Scientist: What surface does this minibinder cover on its target, a dinitrogenase iron-molybdenum cofactor biosynthesis domain-containing protein?

The target is: MKVCIPIEGTMVSQHFGHTPEFLIVTIEDGKAVSRKVEKSPGHEPGLLPKLMASWGVTHVITGGLGRRALDMFEERNIRVISGVSGTADEALESFLGGKLVAGENMCDH

The 85-residue starting binder is: SEVERLKREVRRALRRANRLNWRLYRLAKGKDRAAMQIADIISDELDYGMQRMEESRDIRELRRILRQAKGYIRALQRELEAVSQ

Computed backbone of the complex, before any changes:
């Protein structure tokens, strides 16, 4: 399992397409076994969904995500949990504890 | 071919829209929530447009994507002017 969290500093980003960095976490047996921060590769339209797929990302935890981006991830069998706030560590801990619901969209807040 | 020529036009337009979109986002960040929301929506549409362009060989679809990209360029230029006022 590989989780991608768009981040701004230590906080979950509310703006997926404009996020500066991504926290990539590999999970084995319910535990985070690898963490790395990838800088956004930039400014090419269409690149981020392909990059998530090429990295083997299975889940995205984000503050916000639009319908088009959600559809593109679902086409690639990437599950999305949106509407998450707080630090990336808090979001990850909630995810590992089974407290986050896939498909929730909080962009209306 | 005509398809490949049109794809080059679409790619160029989407890339230009993307540069304007990032400029809008950077100017609006922390200042104009509505403009940031517009930039976020268009970012998703540009990603989608690029994906459709790459997968398609249908000239009518490619022309539609090109028209949409040019529309985003105009909309972004208007938003950039408004934020700069």
């Amino acid at each position: 399992m590989k989780v991608c969290i768009p981040i701004e500093g230590t906080m979950v980003s509310q703006h997926f397409g404009h996020t500066p960095e991504f926290l990539i976490v590999t999970i084995e047996d319910g535990k985070a076994v690898s963490r790395k921060v990838e800088k956004s590769p930039g400014h090419e339209p269409g690149l981020l969904p392909k990059l998530m797929a090429s990295w083997g990302v299975t889940h995205v935890i984000t503050g916000g995500l639009g319908r088009r981006a959600l559809d593109m991830f679902e086409e690639r069998n990437i599950r999305v949990i949106s509407g998450v706030s707080g630090t990336a560590d808090e979001a990850l801990e909630s995810f590992l504890g089974g407290k986050l619901v896939a498909g929730e969209n909080m962009c209306d807040h | 071919s005509e398809v490949e020529r049109l794809k080059r036009e679409v790619r160029r337009a989407l890339r230009r829209a993307n540069r304007l979109n990032w400029r809008l986002y950077r100017l609006a960040k922390g200042k104009d929530r509505a403009a940031m929301q517009i930039a976020d929506i268009i970012s998703d549409e540009l990603d989608y447009g690029m994906q459709r362009m790459e997968e398609s060989r249908d000239i009518r679809e490619l022309r539609r994507i090109l028209r949409q990209a040019k529309g985003y360029i105009r909309a972004l230029q208007r938003e950039l002017e408004a934020v700069s006022q």

Colleague: It covers target loops bearing His15, His18 and the stretch from His43 to Gly46, plus a helical face that includes Arg68 and Met72. The binder's first two helices supply most of the contacts. All structures and binding outcomes here are computed predictions, not measurements. Each variant is compared with the working design, the best binder so far.

Scientist: What happens with Met50 to Tyr? In the binder's second helix, that methionine rests against target Pro45 and Gly46.

Colleague: The variant ranks worse. Tyrosine touches the same pair, so the contacts offer no clear explanation, though a flexible chain may fit this loop better than a ring.

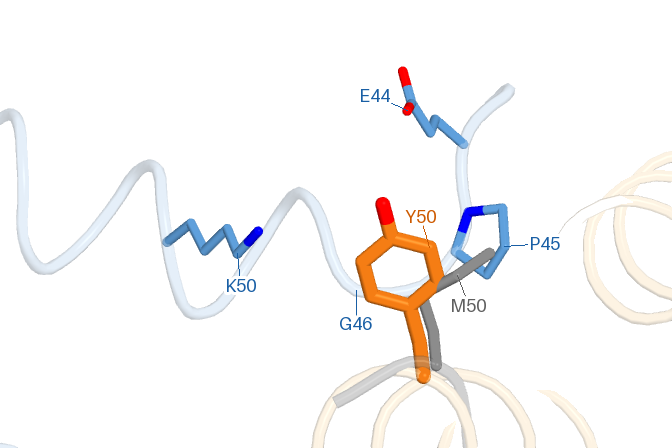
Met50 to Tyr near target Pro45 and Gly46, with the old side chain gray, the new one orange and target residues blue. Dashes in these pictures mark polar contacts in a single prediction; only those that persist from model to model count as bonds in the text.

Scientist: How about Arg15 to Glu, Asp40 to Asn and Tyr48 to His? Arg15 forms a salt bridge with target Glu44, Asp40 hydrogen-bonds to target His15 and His18, and Tyr48 lies against target Arg68 and Met72.

Colleague: Computed binding goes down sharply, and no reliable binding arrangement emerges. Placing an acid opposite target Glu44 could cause repulsion, but any of the mutations may contribute.

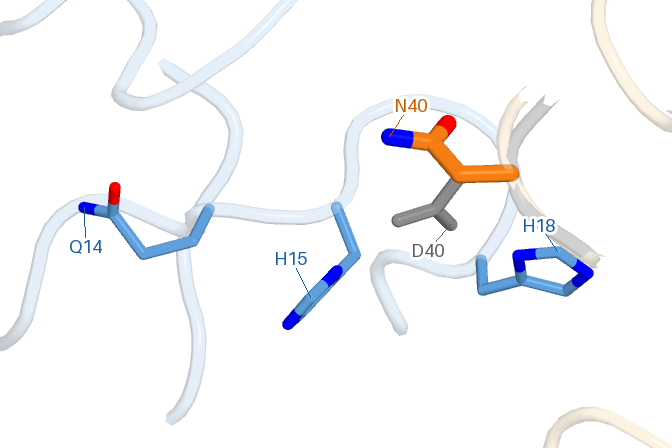
Asp40 to Asn near target His15 and His18, overlaid on the working design's pose.

Scientist: And Arg15 to Asn, Met36 to Thr and Glu45 to Ser? The originals pair with target Glu44, touch target His15 and form a salt bridge with target Arg68, respectively.

Colleague: This ranks far worse, with the binder's placement uncertain. Removing charge pairs while shortening a nonpolar side chain probably leaves too little to hold it.

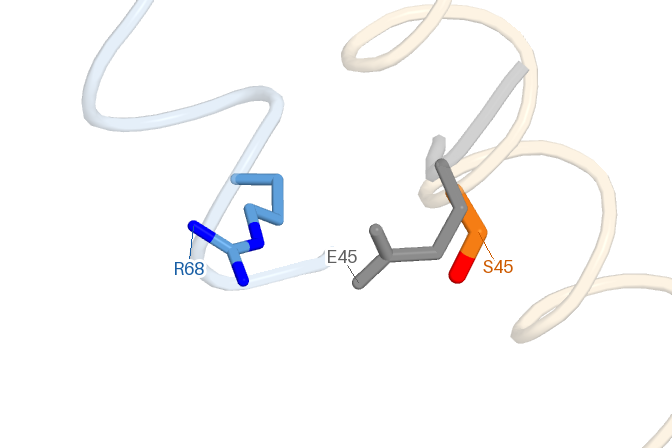
Glu45 to Ser beside target Arg68.

Scientist: What about Trp22 to Phe, in the first helix? The tryptophan contacts target His18 and His43, hydrogen-bonding to the latter.

Colleague: Computed binding is about unchanged, so Trp22 stays. Phenylalanine meets target His18 and Gly42, and binder Asn21 loses its hydrogen bond to target His18. A smaller aromatic ring seems adequate here.

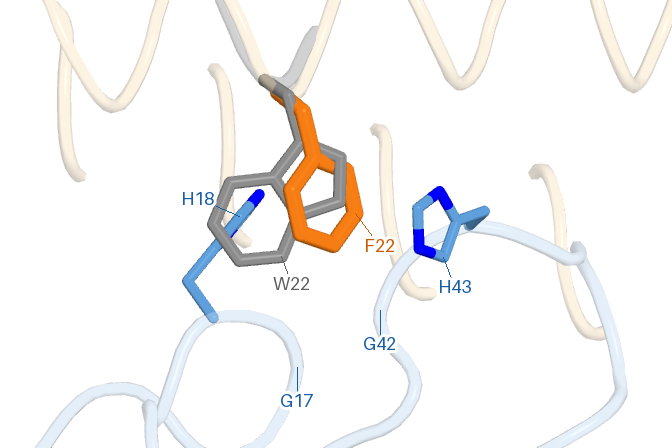
Trp22 to Phe among target His18, Gly42 and His43.

Scientist: Take Glu45 to Leu, Asp47 to His and Glu54 to Arg. The glutamates pair with target Arg68 and Lys50, while Asp47 bonds to the backbone of target Gly46 and touches target Met72.

Colleague: The variant ranks far worse and has no dependable pose. Stripping acids from the second helix plausibly spoils its match to those positive target residues.

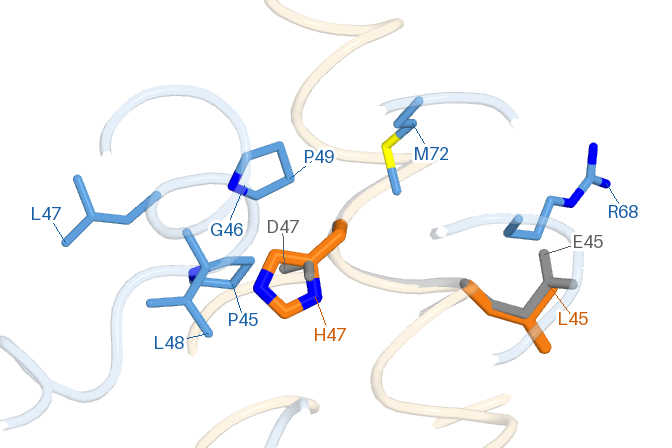
Asp47 to His and Glu45 to Leu near target Gly46 and Arg68, superimposed on the working design's pose.

Scientist: What of Arg26 to Gln, Lys29 to Arg and Glu45 to His? Arg26 grazes target His43, Lys29 pairs with target Glu8, and Glu45 with target Arg68.

Colleague: Computed binding goes down. Gln26 makes no consistent contact, Arg29 keeps the salt bridge, and His45 only brushes target Arg68. Losing the charge pair there is a likely cost, though it isn't isolated.

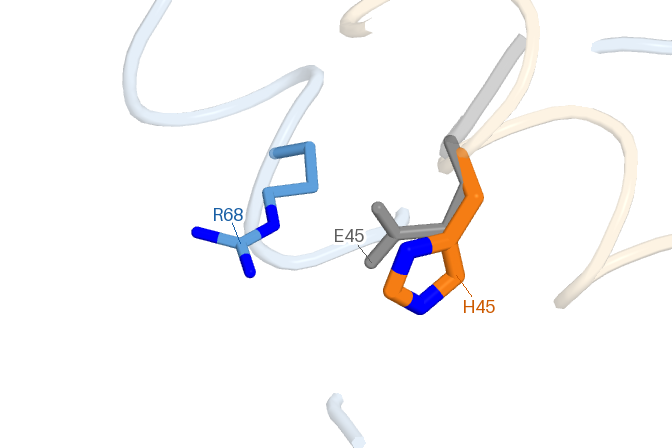
Glu45 to His beside target Arg68.

Scientist: How does Asp44 to His fare? This second-helix aspartate hydrogen-bonds to the backbone of target Gly66.

Colleague: It ranks worse. Histidine presses against target Phe16, Arg68 and Ala69, but the backbone bond disappears, as do binder Asp40's bonds to target His15 and His18. The ring may disturb a polar fit that suits a small carboxylate.

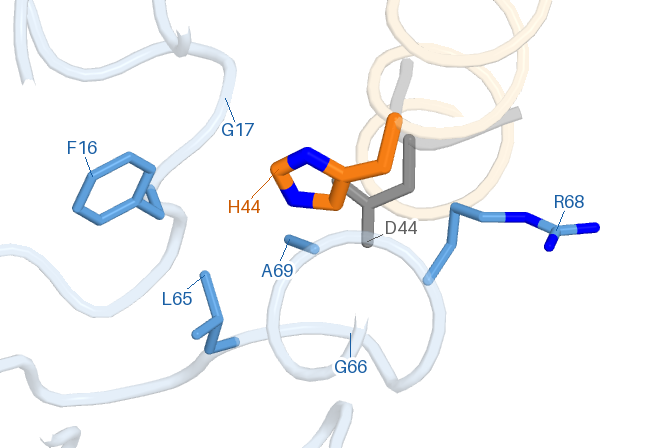
Asp44 to His among target Phe16, Gly66, Arg68 and Ala69.

Scientist: Consider Leu14 to Arg, Glu45 to Val and Asp47 to Ala. Leu14 skims target Pro45, Glu45 pairs with target Arg68, and Asp47 meets target Gly46 and Met72.

Colleague: Computed binding goes down steeply, leaving no trustworthy pose. Losing both acids again suggests that they help position the binder, although the new arginine could also interfere.

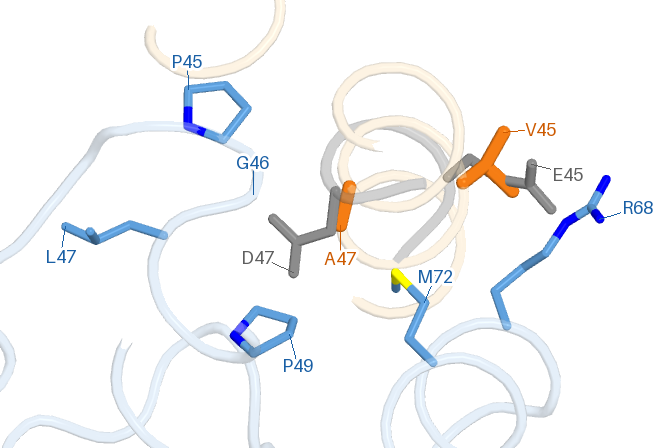
Asp47 to Ala and Glu45 to Val near target Gly46 and Arg68, placed on the working design's pose.

Scientist: And Lys29 to Tyr? From the loop after the first helix, the lysine forms a salt bridge with target Glu8.

Colleague: Computed binding goes up, and this becomes the working design. Tyrosine hydrogen-bonds to target Glu8. Elsewhere, binder Arg15 gains contact with target Pro45, while Asn21 loses its bond to target His18. Perhaps a ring suits this edge better than a flexible, charged chain.

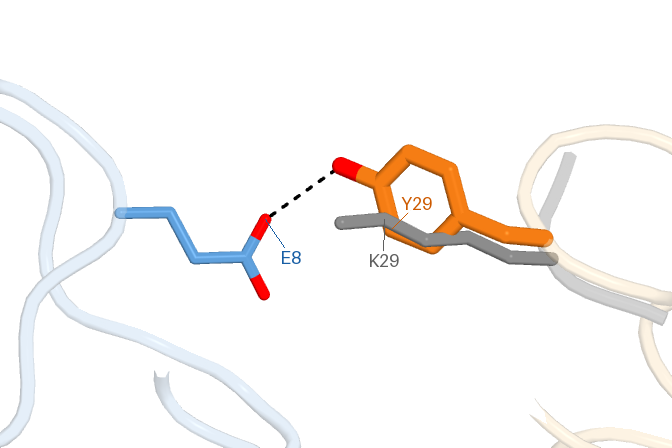
Lys29 to Tyr beside target Glu8.

Scientist: What does Ala39 to Val do? The alanine, in the second helix, just reaches target His18.

Colleague: The ranking holds about level, so Ala39 stays. Valine also makes only marginal contact, and binder Asp40 loses its bond to target His18. The extra bulk seems to offer no net benefit.

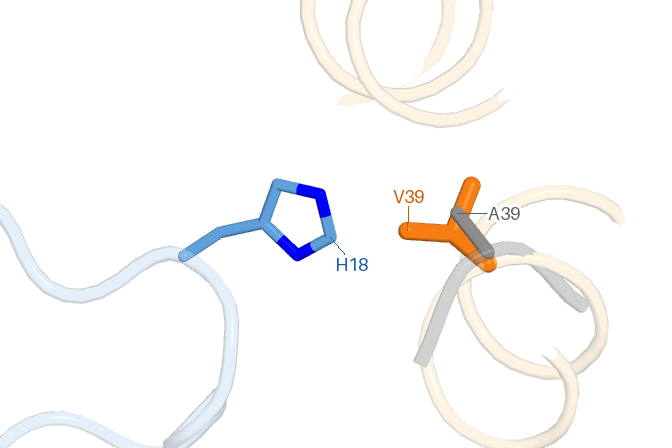
Ala39 to Val beside target His18.

Scientist: How about Asn21 to Gln, Tyr29 to Phe and Glu54 to Ser? Asn21 now only grazes target His18, Tyr29 bonds to target Glu8, and Glu54 pairs with target Lys50.

Colleague: This ranks better, and all three mutations enter the working design. Gln21 lies against target His18 and hydrogen-bonds to it, while Phe29 and Ser54 scarcely touch the old partners. Glutamine's extra methylene may give the amide the reach it needs, but this variant alone can't assign credit.

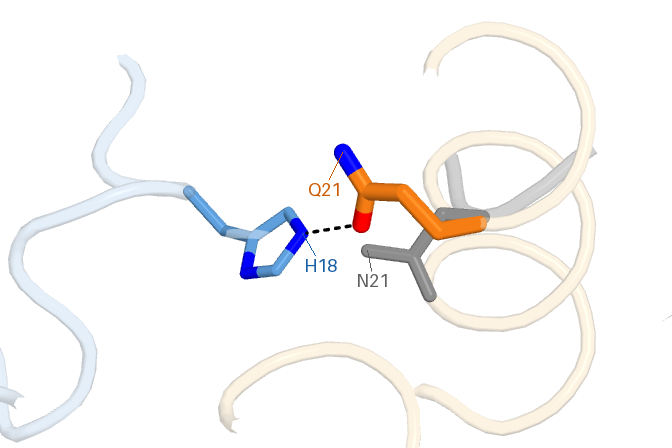
Asn21 to Gln beside target His18.

Scientist: Take Trp22 to Phe, Tyr25 to Phe and Ala39 to Val. All three originals touch target His18, the alanine lightly. Trp22 also meets target His43, and Tyr25 target His15.

Colleague: Computed binding goes down. Each new side chain sits against target His18, but Phe25 lacks the contact with target His15, and binder Asp40 loses its bond to target His18. Nonpolar packing may be a poor substitute for that bond.

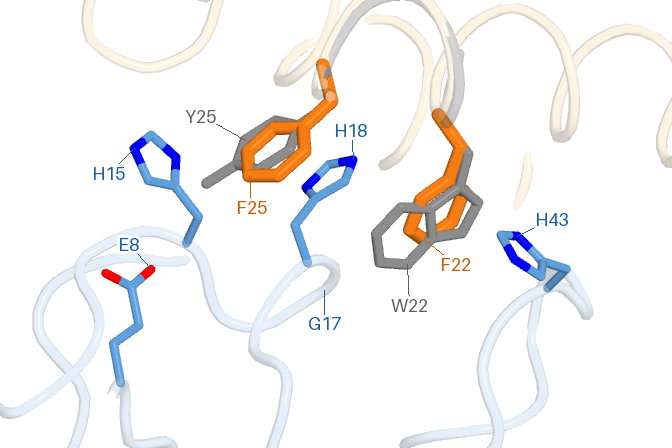
Trp22 to Phe and Tyr25 to Phe around target His15, His18 and His43.

Scientist: What about Ser43 to Tyr? This second-helix serine lightly touches target His18.

Colleague: The variant ranks worse. Tyrosine lies against target Gly17 and His18, while binder Asp47 loses its packing against target Gly46. The large ring might nudge the helix out of position.

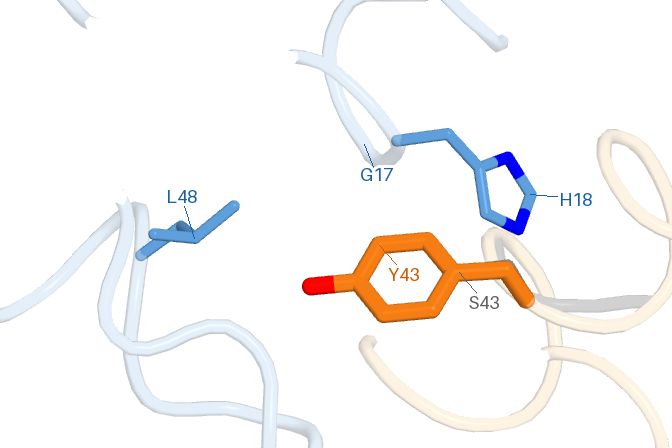
Ser43 to Tyr near target Gly17, His18 and Leu48.

Scientist: And Phe29 to Tyr, where the phenylalanine hardly reaches target Glu8?

Colleague: Computed binding stays about the same, and Phe29 remains. The hydrogen bond to target Glu8 returns, which suggests that the earlier gain here owes little to tyrosine's hydroxyl.

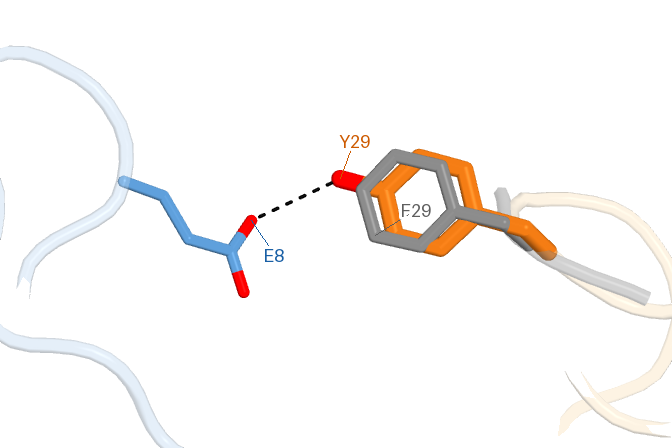
Phe29 to Tyr beside target Glu8.

Scientist: Consider Trp22 to Phe, Ala39 to Val and Ala75 to Glu. Trp22 contacts target His18 and His43, Ala39 grazes target His18, and Ala75, in the third helix, has no regular target partner.

Colleague: This ranks far worse. Phe22 keeps both partners, Val39 presses on target His18, and Glu75 stays out of steady contact. Binder Asp40's bond to target His18 goes, along with some packing by binder Tyr48 and Met50. The contacts don't explain why the drop is so large.

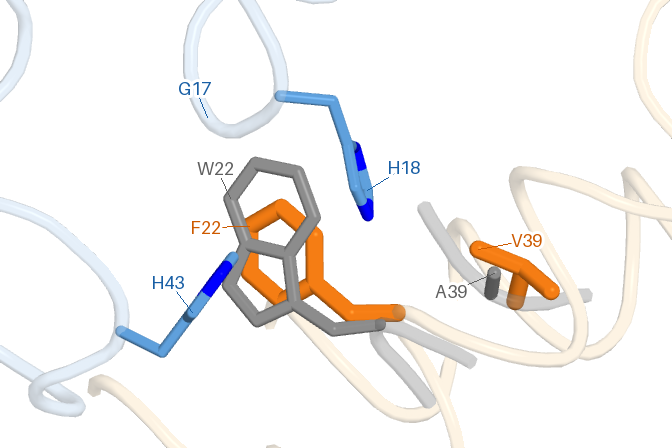
Trp22 to Phe and Ala39 to Val near target His18 and His43.

Scientist: What does Ala39 to Val do alone in this working design, where the alanine still skims target His18?

Colleague: Here computed binding goes down. Valine now packs against that histidine, Asp40 loses its bond to it, and binder Tyr25 and Asp40 lose packing against target His15. The same bond is lost in the earlier, neutral case, so the difference may be crowding now that Gln21 also occupies this space.

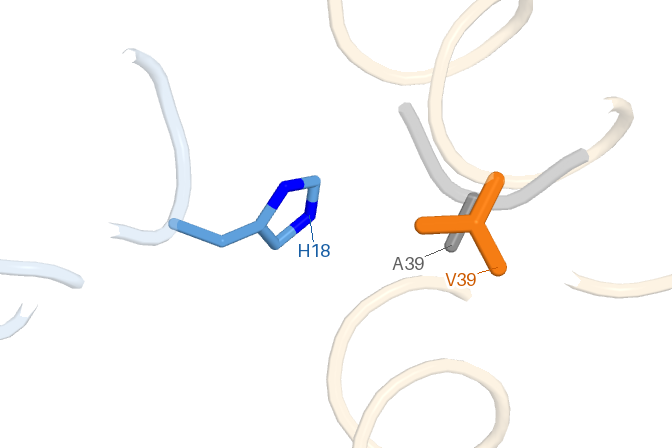
Ala39 to Val next to target His18.

Scientist: How about Trp22 to Phe, Leu46 to Val and Asp47 to Ser? Trp22 meets target His18 and His43, Leu46 brushes target Pro45, and Asp47 both rests on target Gly46 and bonds to its backbone.

Colleague: It ranks worse. Phe22 keeps both histidine contacts and Val46 settles against target Pro45. Ser47 retains the backbone bond, but neither it nor binder Met50 packs against target Gly46, and binder Glu55 sits near target Glu75. Looser packing and charge repulsion could both contribute.

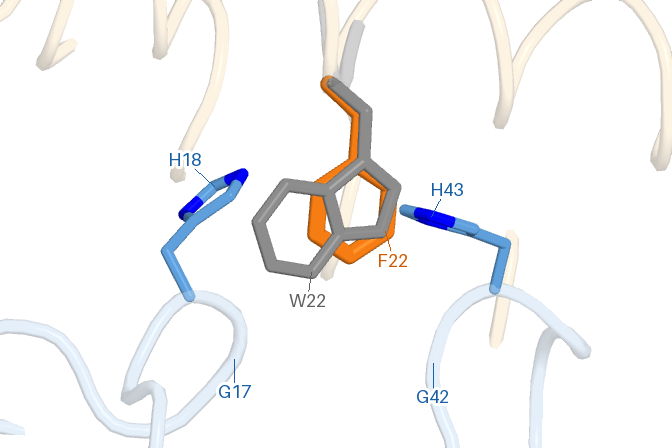
Trp22 to Phe near target His18, Gly42 and His43.

Scientist: And Gln21 to Asn? The glutamine lies against target His18 and hydrogen-bonds to it.

Colleague: Computed binding goes down a long way. Asparagine scarcely reaches the histidine, and binder Glu55 again lies near the like-charged target Glu75. Since both side chains carry an amide, this single mutation points to length as what matters at position 21.

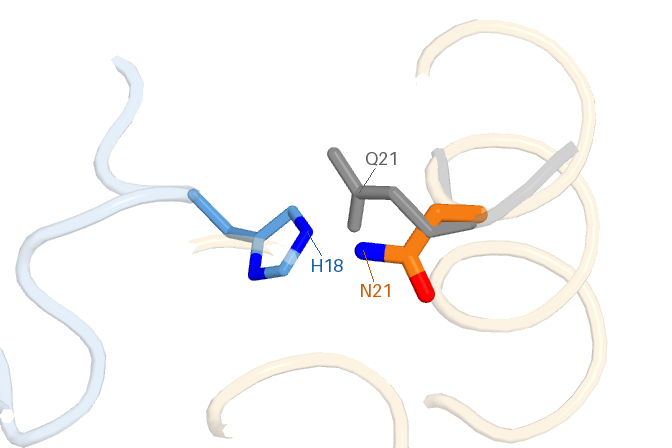
Gln21 to Asn beside target His18.

Scientist: Which design comes out best overall?

Colleague: The one carrying Asn21 to Gln, Lys29 to Phe and Glu54 to Ser. It ranks far better than the start, and its interface is predicted with confidence.

Its sequence is: SEVERLKREVRRALRRANRLQWRLYRLAFGKDRAAMQIADIISDELDYGMQRMSESRDIRELRRILRQAKGYIRALQRELEAVSQ

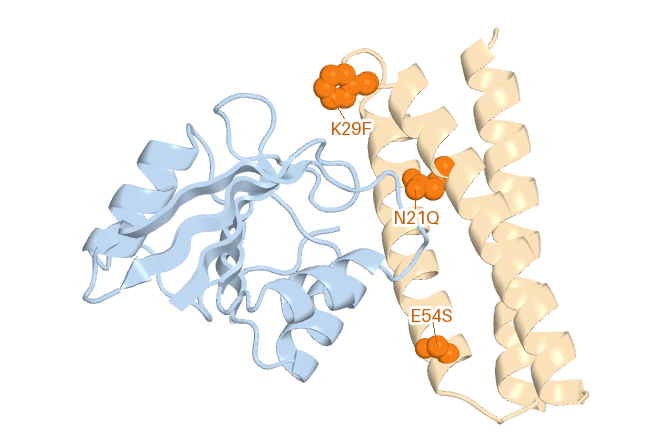
The whole final complex, with the target pale blue, the binder pale orange and side chains that differ from the start as orange spheres.

Scientist: So what does this target want from a binder?

Colleague: The predictions favor a close polar fit around target His15 and His18: an amide with glutamine's reach at binder position 21 and a hydrogen-bonding Asp40, flanked by Met36 and aromatic rings at 22 and 25. At 29, phenylalanine and tyrosine serve about equally.

They also favor Asp44 against the target backbone from Gly66 to Ala69, and flexible Met50 over target Pro45 and Gly46. Arg15 and Glu45 complement target Glu44 and Arg68, Asp47 bonds to target Gly46, and Tyr48 covers target Arg68 and Met72, though these four change only in combination with other mutations. Binder Asn18 and Gln51 add hydrogen bonds whose value is untested.

The changes to avoid are shortening Gln21, adding bulk at binder positions 39, 43, 44 or 50, and removing several charged contacts together. Around the target's histidines, extra packing that displaces hydrogen bonds brings no predicted gain.